# A nanobody against ferredoxin:thioredoxin reductase

An aspartate at the start of a helix marks this site on ferredoxin:thioredoxin reductase from Campylobacterota. It heads an acidic stretch that lies beside leucines and methionines.

Target: MPQIDMSSDEFLAELEKTKKFTDKVCKQFGWVYNPNDDVNEGVLMGLARNKMLYGKRWCPCFMVIEDENGKHKSADDRICPCKPAIEKEIPEDGKCHCGIFCTPEYAASHDH

Starting nanobody: QGQLVESGGGLVQPGGSLRLSCADAGSTFSVYSTGWYRQAPGKERELVARISITGSIKYADFVKGRFTISRDNAKSTLYLQMNSLKPEDTAMYYCAKRLRGYTGVSYIYWGQGTRVTVSA

The aspartate is Asp37, with both chains numbered sequentially rather than by an antibody scheme. All structures and binding effects here were computed and would need confirming by experiment. Each variant was compared with its parent, the best design up to that point.

## CDR3 and CDR1 at the target's N-terminal region

Y102D replaced a CDR3 tyrosine that lay against target Met6 and Arg49. Predicted binding resembled the parent's. The aspartate kept only Met6, and binder Ile53 lost target Leu15, so the tyrosine apparently offered little net advantage.

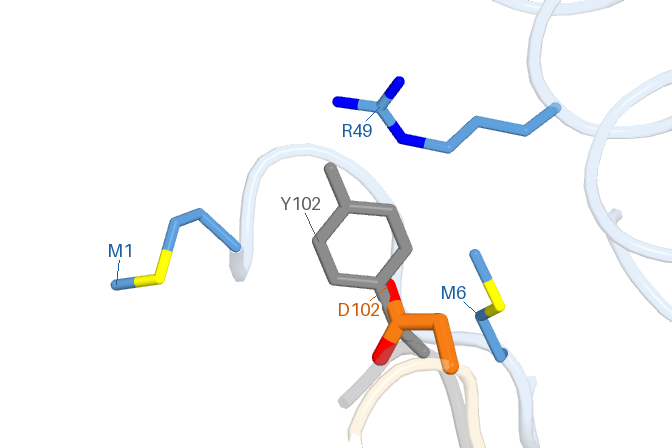
Y102D, with the old side chain gray, the new one orange, and target Met1, Met6 and Arg49 blue. In every panel, a dashed line is a polar contact in that particular model; the description keeps to bonds found in a majority of the models.

Y102N put a neutral amide in place of the same tyrosine. It was computed to be affinity-neutral. Asparagine also held target Met6 and gave up Arg49, suggesting that charge mattered little for a short side chain here. Neither mutation was kept.

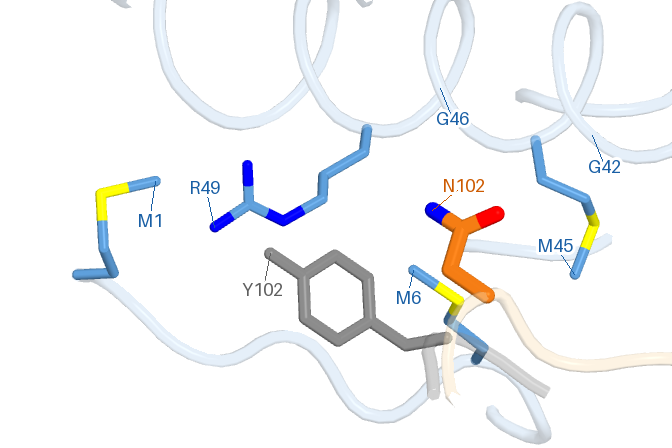
Y102N, with target Met6, Met45 and Arg49.

V31F enlarged a CDR1 valine resting on target Leu15 and Glu16. The prediction was that binding would be severely compromised. No reliable pose emerged, so a lack of room for the ring is only a guess.

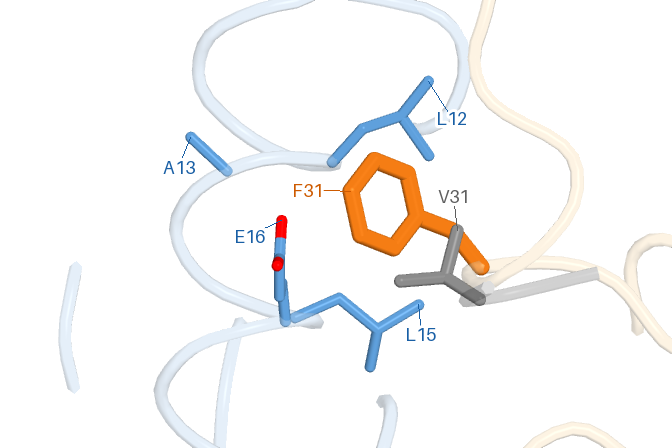
V31F, with target Leu12, Leu15 and Glu16.

Y102F removed the hydroxyl from the tyrosine beside target Met6 and Arg49. The computed verdict was beneficial, and this variant became the parent. Phenylalanine kept both contacts and added target Ile4, Phe11 and Met45. Binder Leu99 and Tyr107 also reached Met6, and binder Arg100 met target Glu41. Without a polar tip, the ring probably settled more easily among hydrophobic side chains.

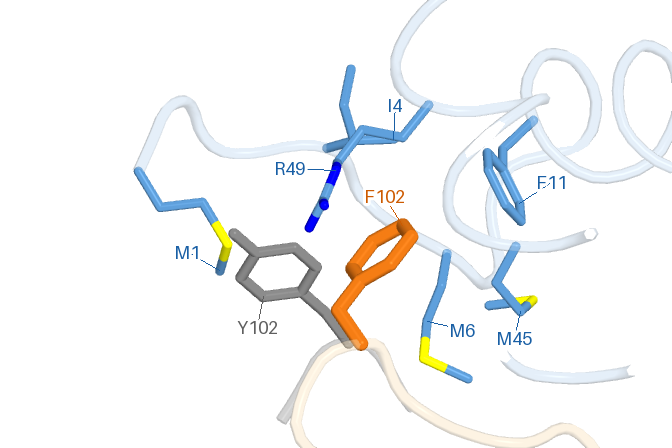
Y102F, with target Ile4, Met6, Phe11, Met45 and Arg49.

L99V shortened a CDR3 leucine that touched target Met6 and Leu12. Modelled engagement faded. Valine only grazed target Leu12, Leu15 and Glu41, and binder Phe102 lost target Ile4. Leucine's extra reach was probably needed to fill this space.

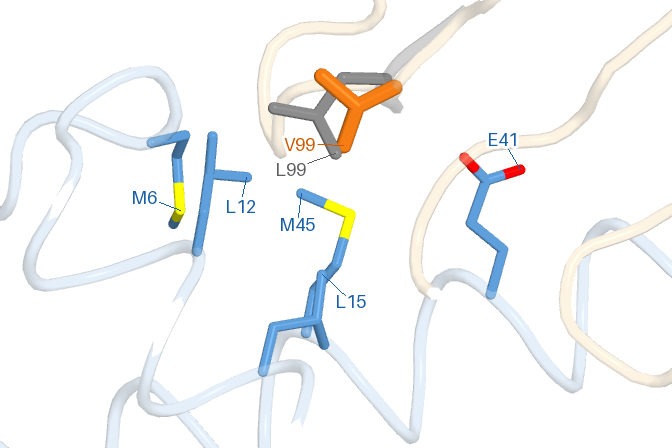
L99V, with target Met6, Leu12, Leu15 and Glu41.

V31T exchanged a methyl for a hydroxyl on the valine facing target Leu15 and Glu16. Predicted binding trailed far behind the parent's. Threonine kept both neighbours and the binder gained packing elsewhere, so the contacts do not explain the drop. The cost of burying a hydroxyl is one possibility.

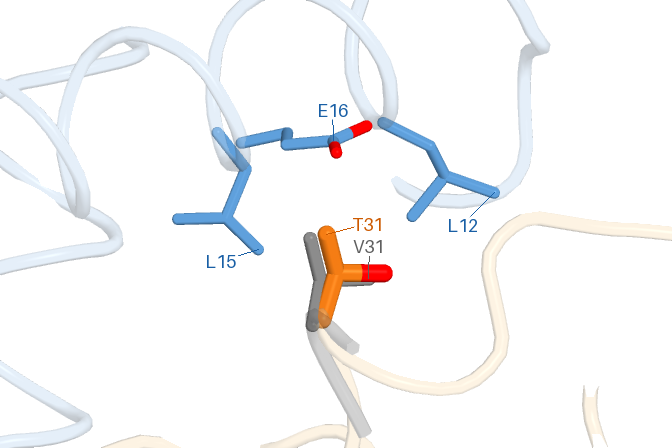
V31T, with target Leu12, Leu15 and Glu16.

## CDR3 over the acidic helix

R100I removed a CDR3 arginine that lay along target Glu41 and Gly42. It was computed to be strongly affinity-reducing. Isoleucine retained only Glu41. Binder Leu99 lost target Met6, while binder Phe102 traded target Ile4 and Phe11 for Gly46, suggesting that the disturbance spread along the loop.

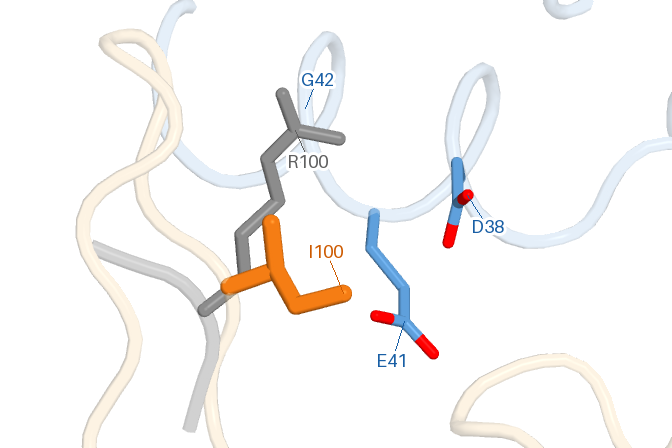
R100I, with target Asp38, Glu41 and Gly42.

R100T replaced the same arginine with a small polar residue. Binding was again expected to be severely compromised. A backbone hydrogen bond formed to target Glu41, but binder Leu99 and Phe102 both left target Met6, the ring shifting toward Gly46 and Pro60. Polarity alone seemed no substitute for a long cationic side chain.

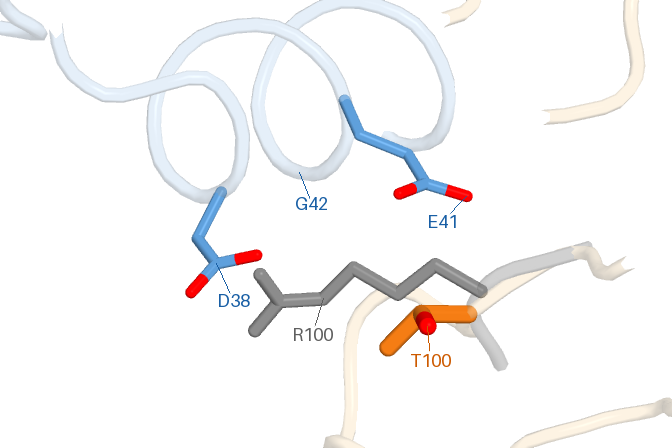
R100T, with target Asp38, Glu41 and Gly42.

R100F put an aromatic ring in that arginine's place. The computed verdict was detrimental, though less so than for isoleucine or threonine. The ring touched target Glu41, and CDR3 again lost hydrophobic contacts. Each replacement removed a positive charge beside target Asp38 and Glu41, and β-branching may have cost the other two more.

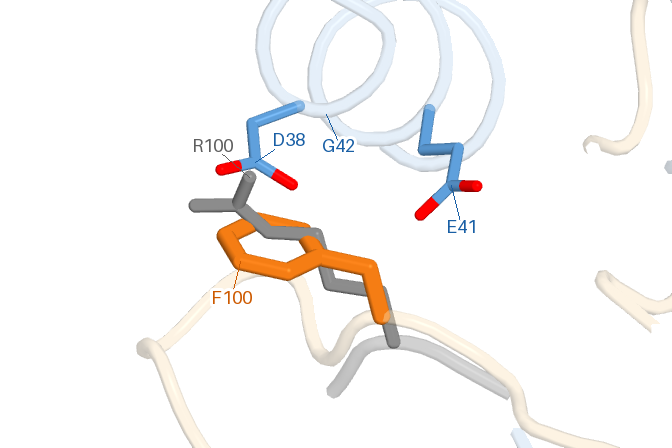
R100F, with target Asp38, Glu41 and Gly42.

## The CDR2 face and the Met6 patch

S56D changed a CDR2 serine that lightly brushed target Asp37. Engagement weakened in the prediction. The new carboxylate sat close to that of Asp37, and binder Ser52 lost its hydrogen bond there. Charge repulsion was the likely cause.

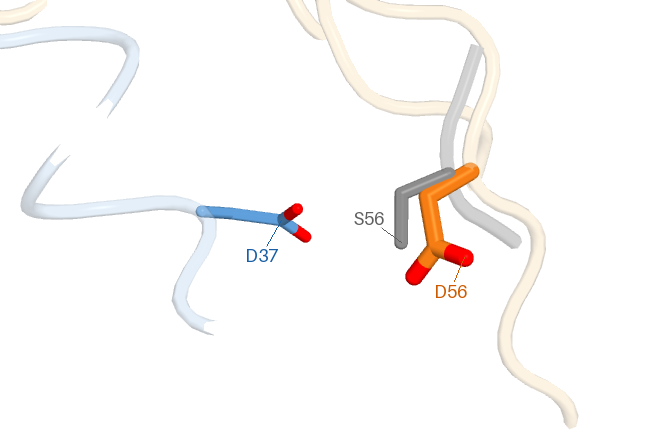
S56D, with target Asp37.

F102E put a carboxylate where the CDR3 ring met target Ile4, Met6, Phe11, Met45 and Arg49. Predicted binding fell short of the parent's. Glutamate kept only Met6, and the neighbouring contacts gained with Y102F disappeared. It made no salt bridge to Arg49, consistent with a patch that rewards nonpolar surface.

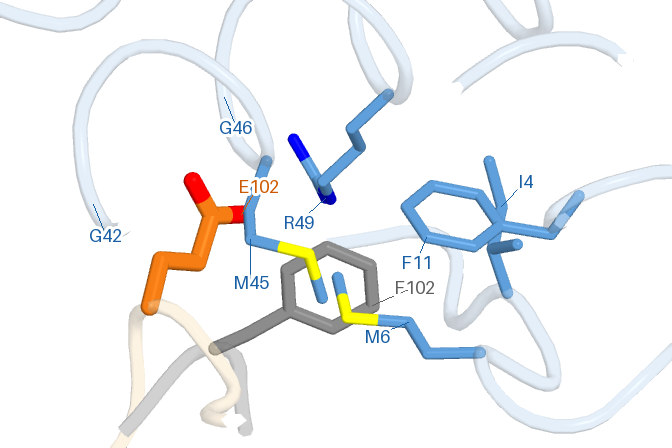
F102E, with target Ile4, Met6, Phe11, Met45 and Arg49.

I53L moved the branch point of a CDR2 residue lying against target Lys19 and Leu44. It was computed to be affinity-reducing. Leucine kept both and added target Glu41, so no lost contact accounts for the result. Isoleucine's shape may simply have fitted better.

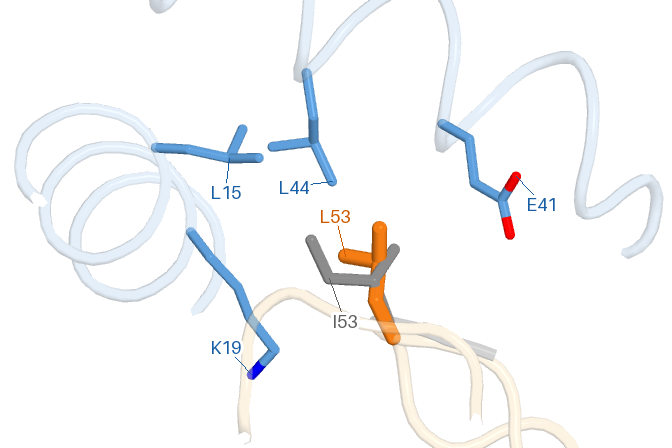
I53L, with target Lys19, Glu41 and Leu44.

I53L/T54V/F102Y repeated that swap, removed the hydroxyl from a threonine touching target Lys19, Tyr33 and Asn40, and restored tyrosine at the Met6 patch. Binding was expected to suffer. Leu53 sat as before, Val54 lost Lys19, and Tyr102 retained only target Met6 and Arg49. Leucine and tyrosine had each already fared worse than the parent's residues, so the effect of T54V remained unknown.

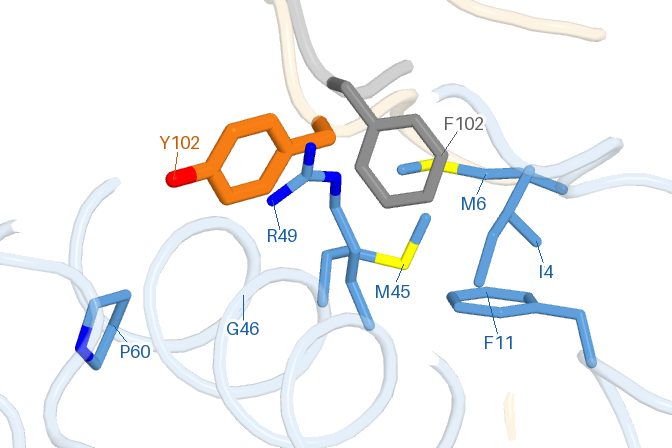
F102Y, with target Ile4, Met6, Phe11, Met45 and Arg49.

I53Y placed a large aromatic residue where isoleucine met target Lys19 and Leu44. The computed verdict was strongly detrimental. Yet the tyrosine touched target Glu41 and Leu44 and made hydrogen bonds from its backbone to Lys19 and to the backbone of Glu41. Binder Ser33 also bonded to Glu41. The cost of accommodating the ring may have outweighed these gains.

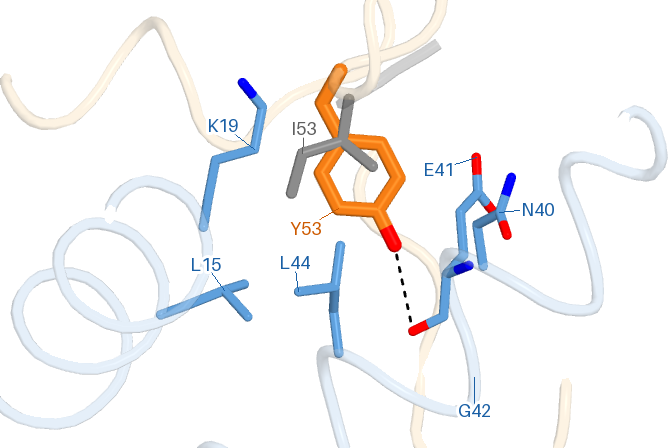
I53Y, with target Lys19, Glu41 and Leu44.

S52A removed a CDR2 hydroxyl that was hydrogen-bonded to target Asp37. Modelled engagement intensified, and the mutation joined Y102F in the parent. Alanine still rested against Asp37, and binder Leu99 gained target Met45. Perhaps the hydrogen bond had not repaid the cost of stripping water from the serine.

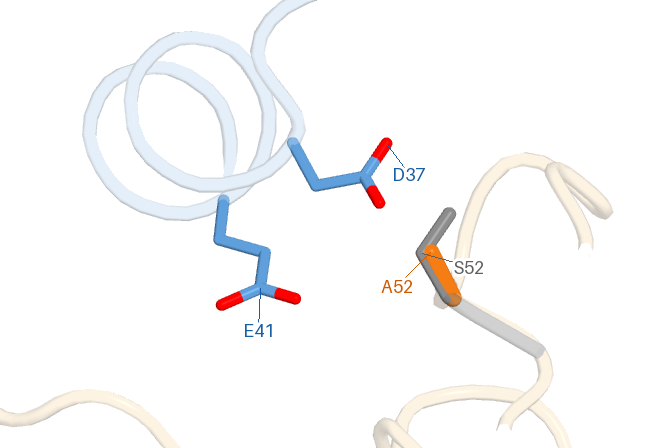
S52A, with target Asp37 and Glu41.

## The rim of the interface

K58R altered a CDR2 lysine in glancing contact with target Asp37 and His112. Predicted binding was much like the parent's, and the variant was set aside. Arginine made a hydrogen bond to the backbone of target Pro35 and a salt bridge with Asp111. These were probably too exposed to solvent to add much.

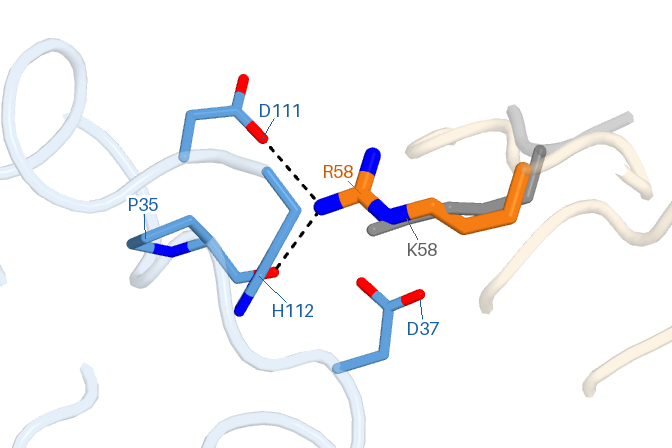
K58R, with target Pro35, Asp37, Asp111 and His112.

S30K replaced a CDR1 serine hydrogen-bonded to target Glu16. It was computed to be affinity-reducing. Lysine formed a salt bridge with Glu16 but also approached target Lys20. Binder Leu99 and Phe102 lost target Met6, and Phe102 also lost target Phe11. Either the repulsion or the looser CDR3 packing could have been responsible.

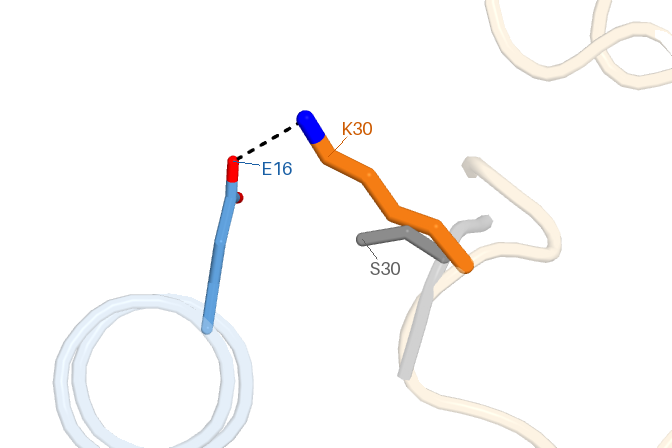
S30K, with target Glu16.

K58R/S106Y/Y107M combined the arginine substitution with mutations of binder Ser106, which had no persistent target contact, and Tyr107, which touched target Met6. Binding was predicted to improve, and all three were kept. Tyr106 lay against target Met6 and Met45 and hydrogen-bonded to the Met6 backbone. Met107 only skimmed target Ser7, and Arg58 found no lasting partner. In CDR1, Ser27 gained a hydrogen bond to target Asp9 as Ser30 lost its bond to target Glu16. The Tyr106 contacts offer a plausible explanation, but no variant isolated that mutation, so the gain belongs to the set.

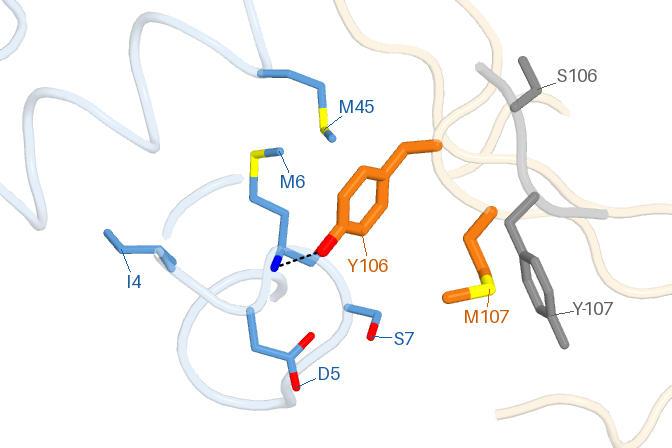
S106Y/Y107M, with target Met6, Ser7 and Met45.

## The assembled interface

The best design carried S52A/K58R/Y102F/S106Y/Y107M. It had a confidently modelled interface and was predicted to bind far better than the starting nanobody.

Final nanobody: QGQLVESGGGLVQPGGSLRLSCADAGSTFSVYSTGWYRQAPGKERELVARIAITGSIRYADFVKGRFTISRDNAKSTLYLQMNSLKPEDTAMYYCAKRLRGFTGVYMIYWGQGTRVTVSA

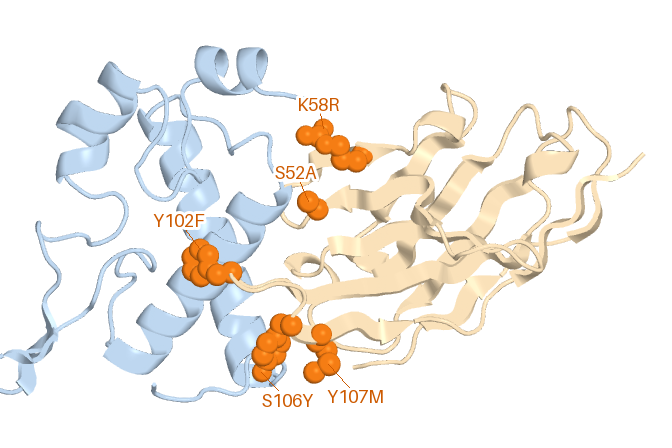
The final complex, with the target pale blue, the binder pale orange, and side chains that differ from the start as orange spheres.

The predictions favor hydrophobic CDR3 cover around target Met6, Leu12 and Met45, with leucine at binder position 99 and phenylalanine at 102. In the final model, binder Tyr106 covered Met6, while Phe102 had moved onto target Gly42, Val43 and Pro60. Opposite target Asp38 and Glu41 they favor positive charge: binder Arg100 outperformed every replacement, and Arg98, though never varied, formed salt bridges with both.

Elsewhere they favor compact nonpolar binder residues: Val31 against target Leu15 and Glu16, Ile53 against Lys19 and Leu44, and Ala52 against Asp37. They argue against aromatic bulk or even the close substitutes tried at 31 and 53, a shorter side chain at 99, polar groups at 102, an acid at 56 and lysine at 30. On this surface, an added hydrogen bond or salt bridge was by itself a poor guide to predicted affinity.